The target is an archaeal dUTPase.

Target sequence: MQREFADTTDLSRYPKDRTGRISALCTAIMHEAVELQATTDWKWWKRPGPFDEAAAREELIDIWHFVVQASLEMGMDPDDVLQEYRRKNAINRDRQKSGY

Starting binder: QARRRERAARRAARSARFKLFRYKKDPKAKKAILRYLKKLKGAAEEILDELSNSPDADDPDTQAEKEDIEFLIAVLEAMIEALESQ

Structure prediction before any mutation:
Amino acid sequence: MQREFADTTDLSRYPKDRTGRISALCTAIMHEAVELQATTDWKWWKRPGPFDEAAAREELIDIWHFVVQASLEMGMDPDDVLQEYRRKNAINRDRQKSGY
Amino acid sequence: QARRRERAARRAARSARFKLFRYKKDPKAKKAILRYLKKLKGAAEEILDELSNSPDADDPDTQAEKEDIEFLIAVLEAMIEALESQ
Repeated sequence: MQREFADTTDLSRYPKDRTGRISALCTAIMHEAVELQATTDWKWWKRPGPFDEAAAREELIDIWHFVVQASLEMGMDPDDVLQEYRRKNAINRDRQKSGY
Repeated sequence: QARRRERAARRAARSARFKLFRYKKDPKAKKAILRYLKKLKGAAEEILDELSNSPDADDPDTQAEKEDIEFLIAVLEAMIEALESQ
């Protein structure tokens, strides 16, 4: 079940080492963030065009795709991800309370 | 030598990124991602229920954690809907 994603894709050129695969996923995420940004009029010096919501949604889904794939590469199942999410948020709340 | 390995890793990463773009339209990959997100949502819903039924349910820290979990669930619902509509 957890390994079906890798089994369904021809990854013959995909890095064989875990660190290389994580690096590739980071590059993919950065690329998708640039693609998402491109759907906005972030270049304030240019004439704005109509916002393409469908394109923006596709790029956001691509980011999520690679985030989930990266979680799997780190050996994090959904329970692990949830545990880390709760832990990090608790730390962030404590820092905000300390505000000093 | 370390610089040669770093350059090789960067080249491999760029090639793999291109492959991942081509395969993100693969129905089996989409199905696997959907299953992962749905399991994550289910686990979060179980935690939310536990927090809501806790003797500490009115504690400010418990309420803050419930808000974190509710936000996560809302995000996951949006992502699942978006993937299913592709």

No experiment stands behind the structures or binding outcomes here; all are computed predictions.

## Mutant 1

Tell me if A29S/L37Y compromises predicted binding relative to the starting binder, our first reference.

Result: Yes, predicted binding is compromised. In the binder's second helix, Ala29 rests against target Phe5, whereas Ser29 only grazes target Gln69. Tyr37 hydrogen-bonds to target His65 but gives up leucine's packing against target Trp64, and the binder shifts. The new bonds may not repay the lost nonpolar contact, though we cannot separate the two changes.

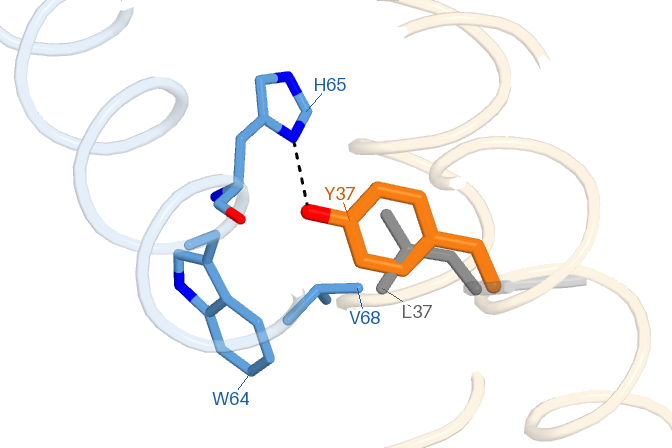
L37Y beside target Trp64, His65 and Val68, with the old side chain gray, the new one orange and target residues blue. Dashes in these pictures mark polar contacts in a single prediction; the discussion ignores those that don't recur across predictions.

## Mutant 2

What does Y36W/L40F do to modelled binding?

Result: It weakens it in the model. Binder Tyr36 hydrogen-bonds to the backbone of target Met76 and Asp77, in a loop. Trp36 covers much the same surface without those bonds, a plausible cost. One helical turn along, Phe40 meets the same target residues as Leu40: Pro78, Val81 and Leu82.

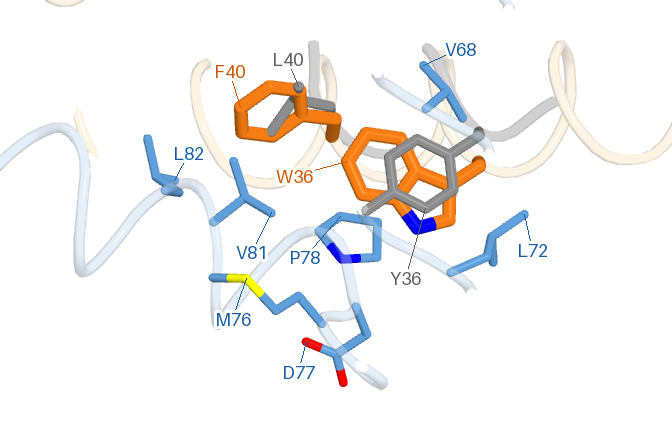
Y36W/L40F with target Met76, Asp77, Pro78, Val81 and Leu82.

## Mutant 3

Does Y23R/L72Y do anything to predicted binding at all?

Result: Yes, it is predicted to weaken it. In the binder's loop, Tyr23 lies against target Thr9, while Arg23 merely brushes target Gln69. In the third helix, Tyr72 keeps leucine's contact with target Tyr85 and adds target Leu82. The binder shifts, and the added contact does not rescue the pair.

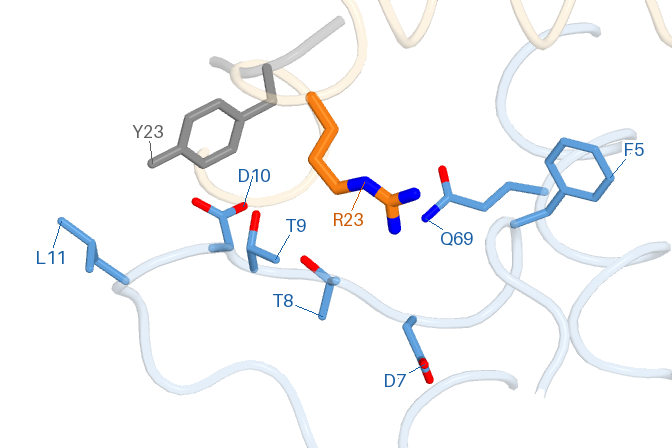
Y23R with target Phe5, Thr8, Thr9 and Gln69.

## Mutant 4

Tell me if L37I/L40W compromises computed binding.

Result: Yes, computed binding is severely compromised. In the reference, binder Leu37 sits against target Trp64 and Val68, and binder Leu40 against target Pro78, Val81 and Leu82. The mutant cannot be placed reliably, so its contacts are unknown. Tryptophan may simply be too bulky for the patch that Leu40 occupies.

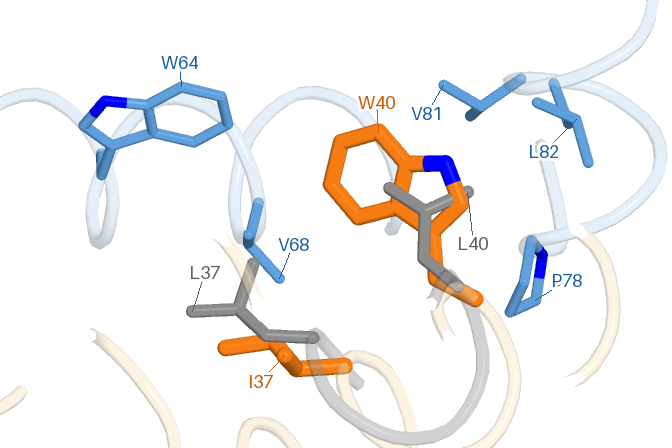
L37I/L40W with target Trp64, Val68, Pro78, Val81 and Leu82.

## Mutant 5

What does Y36K/L51H do to predicted binding?

Result: It weakens predicted binding greatly. Both changes lie in the binder's second helix, and no trustworthy complex emerges. Leu51 hardly reaches target Arg86, whereas Tyr36 both bonds to the target loop and lies across target Val68, Leu72 and Pro78. Trading that ring for a flexible, charged lysine is the likelier cause.

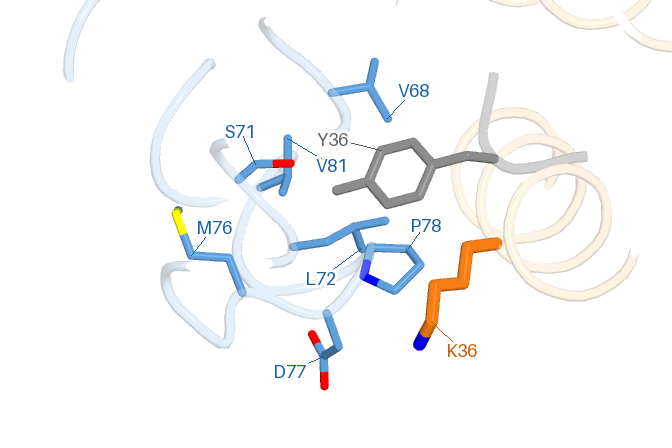
Y36K with target Val68, Leu72, Met76, Asp77 and Pro78.

## Mutant 6

Does A12L/L40Y do anything to modelled binding at all?

Result: Yes, modelled binding is far weaker. Binder Ala12, in the first helix, has no lasting target contact, and the mutant's placement is uncertain. Phenylalanine, tryptophan and tyrosine at binder position 40 have now all appeared in poorer mutants. Each had a companion change, but together they suggest that this nonpolar patch prefers leucine to a ring.

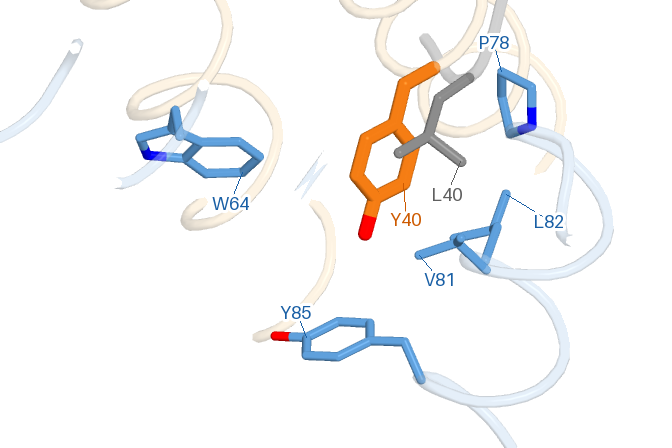
L40Y with target Trp64, Pro78, Val81, Leu82 and Tyr85.

## Mutant 7

Tell me if I33Q/A64W is expected to compromise binding.

Result: Yes, weaker binding is expected. Binder Ile33 touches target Phe5, His65 and Val68, and binder Ala64 touches target Arg93. A polar glutamine may suit the first site poorly, or tryptophan may crowd the second. Without a dependable model of this complex, we cannot choose.

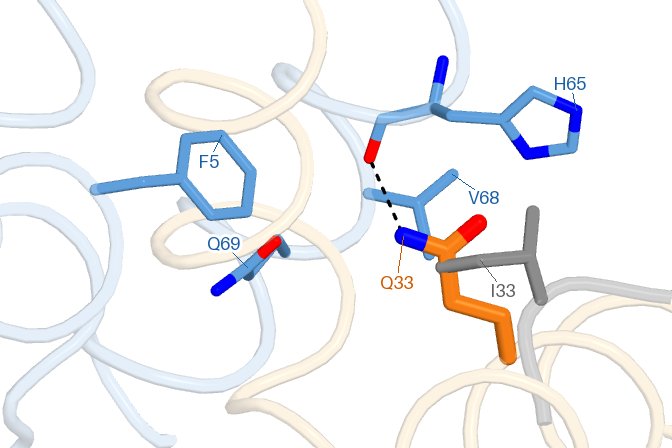
I33Q with target Phe5, His65, Val68 and Gln69.

## Mutant 8

What does A16G/D68E do to computed binding?

Result: It strengthens computed binding, and this mutant becomes the reference. In the binder's third helix, Glu68 keeps aspartate's salt bridge to target Arg93, backbone hydrogen bond to Tyr85 and contact with Asn89. It also packs against Tyr85 and Arg93, probably through its extra methylene. Binder Gly16 makes no steady contact, though it may contribute indirectly.

The binder shifts, and its Lys28, Ile33 and Arg35 lose target Thr8, Phe5 and Glu4, respectively. The first three mutants lose these too, so that loss alone is unlikely to explain their results.

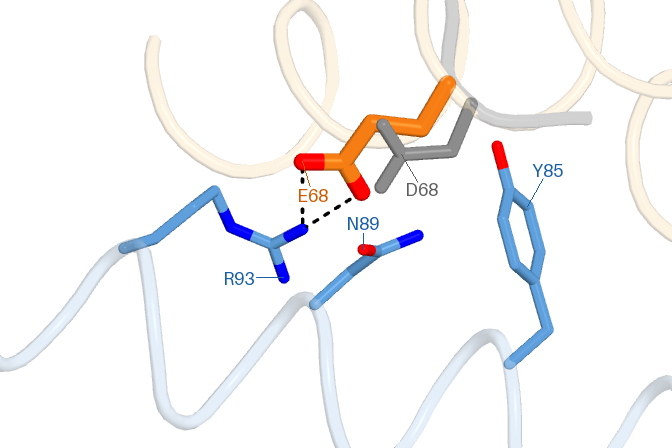
D68E with target Tyr85, Asn89 and Arg93.

## Mutant 9

Does R4P/L83I do anything to predicted binding at all?

Result: Yes, it is predicted to strengthen it, and both changes join the reference. Binder position 4, early in the first helix, has no steady target contact as either residue. Ile83, late in the third helix, meets target Ile61 as leucine does, and in the shifted complex binder Gln86 reaches Ile61 too. That may help, but neither change is isolated.

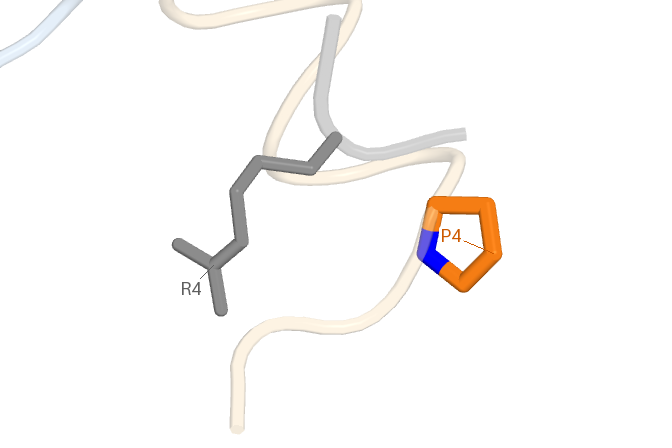
R4P, with the old binder overlaid on the new pose and no target residue near enough to draw.

## Mutant 10

Tell me if F21H/E65D compromises modelled binding.

Result: Yes, it is compromised in the model. Binder Phe21 only skims target Gln69, and His21 has no regular partner. Binder Asp65 retains glutamate's salt bridge to target Arg86, but the binder moves, its Ile69 leaving target Tyr85 for Arg86. Other contacts are gained, so the contacts offer no clear explanation.

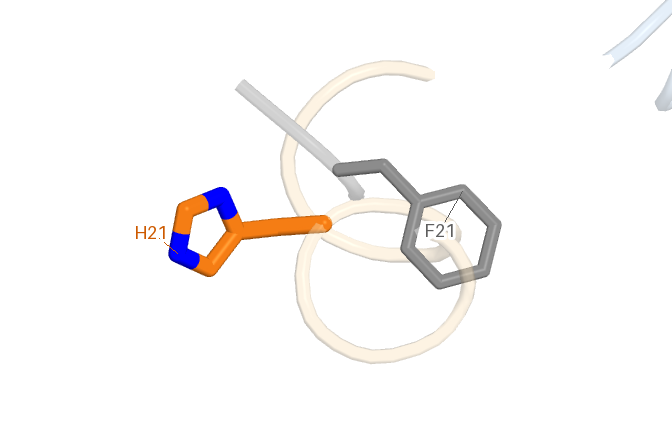
F21H, with the old binder overlaid on the new pose and no target residue within drawing range.

## Mutant 11

What does F18I/M79Y do to predicted binding?

Result: It weakens predicted binding. Binder Ile18 keeps phenylalanine's contact with target Leu72. In the third helix, Met79 reaches target Leu60, Ile61 and Trp64; Tyr79 misses Leu60, and binder Gln86 lets go of Ile61. A rigid ring may fit here less comfortably than an aliphatic side chain.

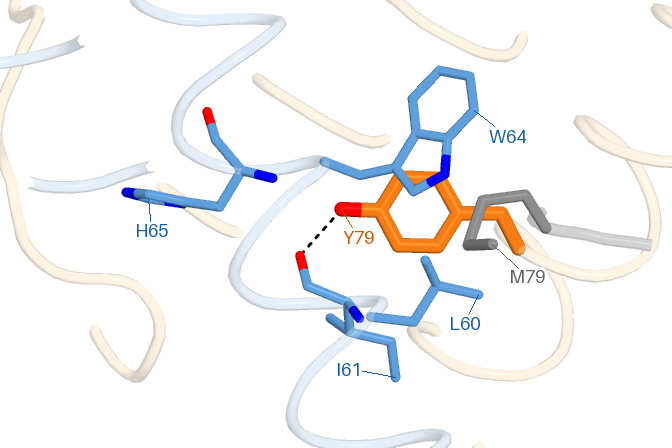
M79Y with target Leu60, Ile61, Trp64 and His65.

## Mutant 12

Does I33V/M79V do anything to computed binding at all?

Result: Yes, computed binding strengthens, giving us a new reference. Binder Val33 preserves isoleucine's contacts with target His65 and Val68. Val79 keeps only target Trp64, while binder Leu20 gains target Gln69. So reaching target Leu60 appears dispensable, and tyrosine's bulk is the better suspect in the previous mutant. Smaller nonpolar side chains may let the helices settle better, although neither valine can take sole credit.

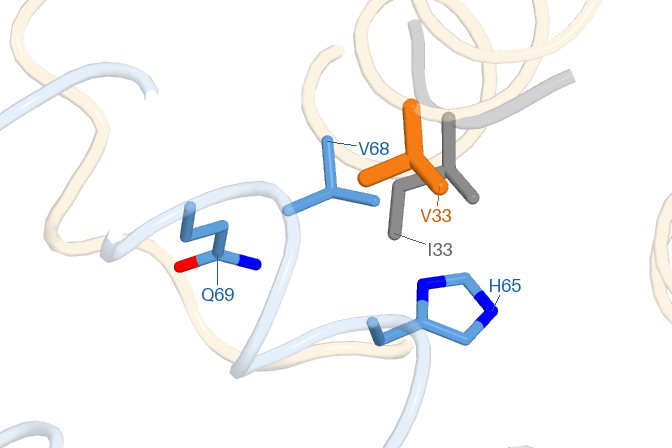
I33V with target His65, Val68 and Gln69.

## Mutant 13

Tell me if E65L/I83F compromises predicted binding.

Result: Yes, predicted binding falls sharply. Leucine cannot replace the salt bridge from binder Glu65 to target Arg86, and phenylalanine may overfill the spot where binder Ile83 meets target Ile61 and His65. Both remain inferences, since the mutant finds no convincing position on the target.

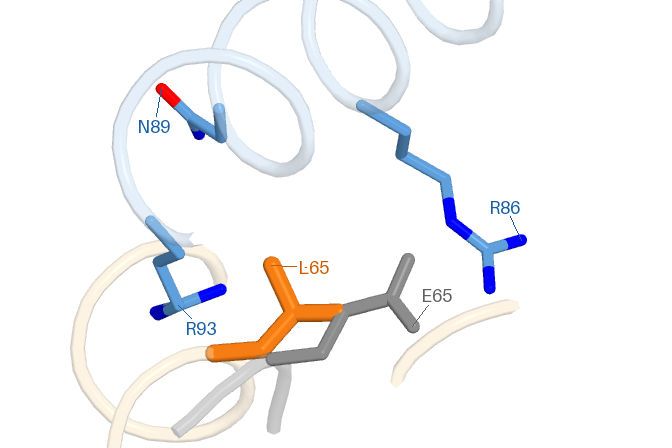
E65L with target Arg86, Asn89 and Arg93.

## Mutant 14

What does Y36W/A43S do to modelled binding?

Result: It weakens it in the model. This time binder Trp36 keeps the backbone hydrogen bond to target Met76, but again lacks the one to Asp77. Binder Ser43 bonds to target Asp79, which alanine scarcely reaches, while binder Leu40 loses target Val81. Both Trp36 mutants fare worse, suggesting that tyrosine better matches this target loop.

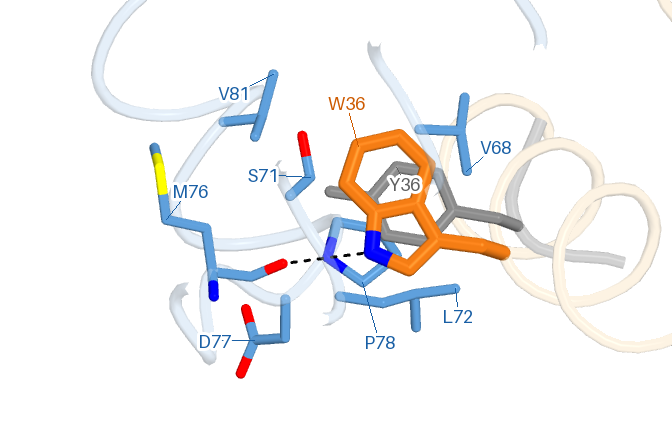
Y36W with target Leu72, Met76, Asp77, Pro78 and Val81.

## Mutant 15

Does K19I/Y23M do anything to predicted binding at all?

Result: Not really; the prediction is neutral, and the reference stays. Neither of these binder loop positions holds the target steadily in the reference. Ile19 gains contact with target Arg13 and Tyr14, while Met23 remains unengaged. Extra packing from this loop appears to count for little.

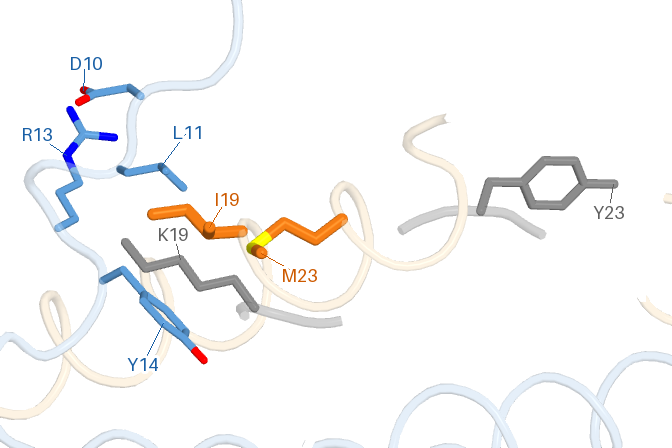
K19I/Y23M near target Asp10, Leu11, Arg13 and Tyr14, with the old binder overlaid on the new pose.

## Mutant 16

Tell me if S15E/F21D is expected to compromise binding.

Result: Yes, binding is expected to suffer. Neither binder position has a stable target contact before or after, so direct contacts do not explain it. Elsewhere, binder Leu20 loses target Gln69 and binder Ile83 loses target Ile61. The added negative charges might act indirectly, by altering the first helix and its loop.

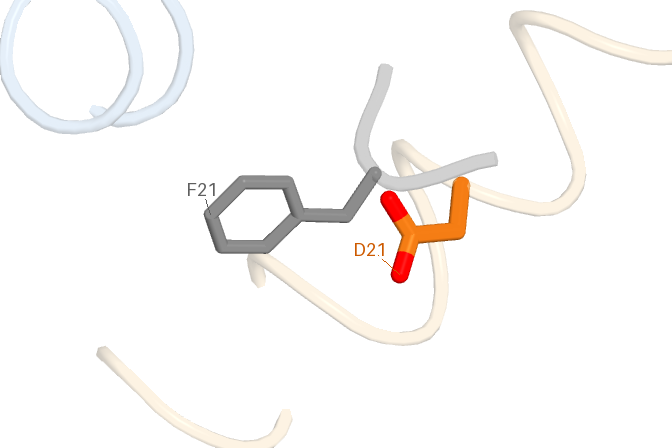
F21D, with the old binder overlaid on the new pose and no target residue close enough to show.

## Mutant 17

What does F21I/L37I do to computed binding?

Result: Nothing notable; computed binding holds steady, and we keep the reference. Binder position 21 still lacks a steady partner. Ile37 keeps target Val68 but loses Trp64, which binder Leu76 picks up as the pose adjusts. This tolerance points toward L40W as the trouble in mutant 4, though the background differs.

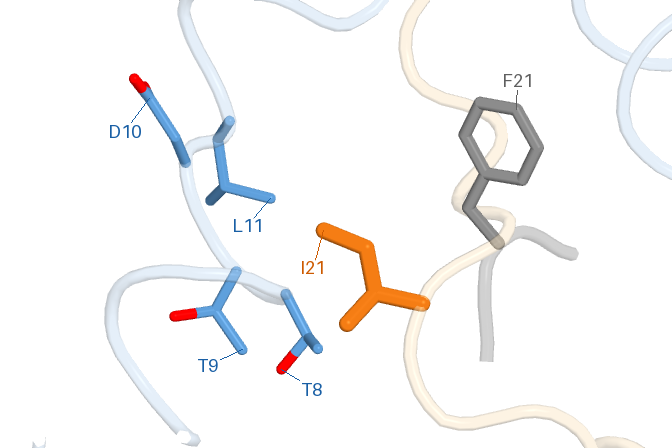
F21I near target Thr8, Thr9, Asp10 and Leu11, with the old binder overlaid on the new pose.

## Mutant 18

Does F18Y/K39M do anything to modelled binding at all?

Result: Not really; it is neutral in the model, so neither change is kept. Despite a shift, binder Tyr18 still meets target Leu72, and binder Met39 still meets target Pro78. Lys39 probably packs through its hydrocarbon stem, which methionine can imitate.

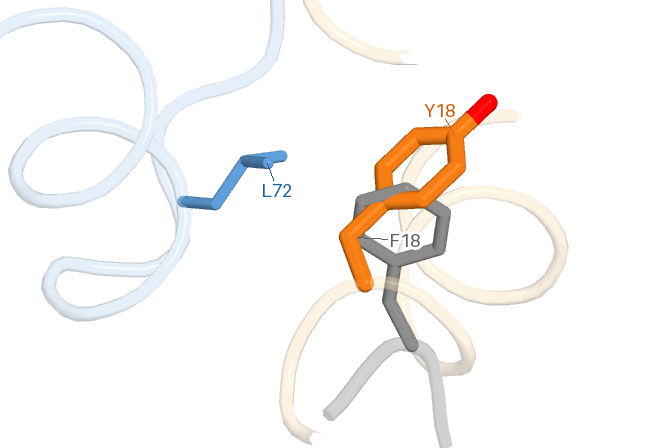
F18Y with target Leu72.

## What the target wants

The best design carries A16G/D68E, R4P/L83I and I33V/M79V, and is predicted to bind far better than the start.

Final binder: QARPRERAARRAARSGRFKLFRYKKDPKAKKAVLRYLKKLKGAAEEILDELSNSPDADDPDTQAEKEEIEFLIAVLEAVIEAIESQ

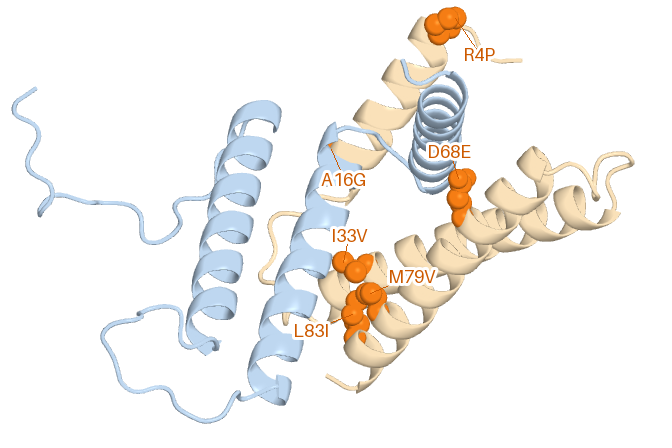
The final complex, with the target pale blue, the binder pale orange and side chains that differ from the start as orange spheres.

On the binder's second helix, the predictions favor Tyr36, bonded to the backbone of target Met76 and Asp77, and Leu40 against target Pro78, Val81 and Leu82. Beside target Val68, they favor modest aliphatic side chains: valine at 33, and leucine or isoleucine at 37.

On the third helix, they favor glutamates at 65 and 68, paired with target Arg86 and Arg93, then compact Val79 against target Trp64 and Ile83 against target Ile61 and His65. Salt bridges from binder Lys24 to target Glu32 and Asp62, and from binder Asp61 to target Lys97, are also present, though no mutant tests them.

Because the changes come in pairs, the warnings are inferences too. The predictions disfavor aromatic rings at binder position 40 and replacing Tyr36. On thinner evidence, they also disfavor rings at 37, 79 or 83, a polar residue at 33, and shortening or removing the acid at 65.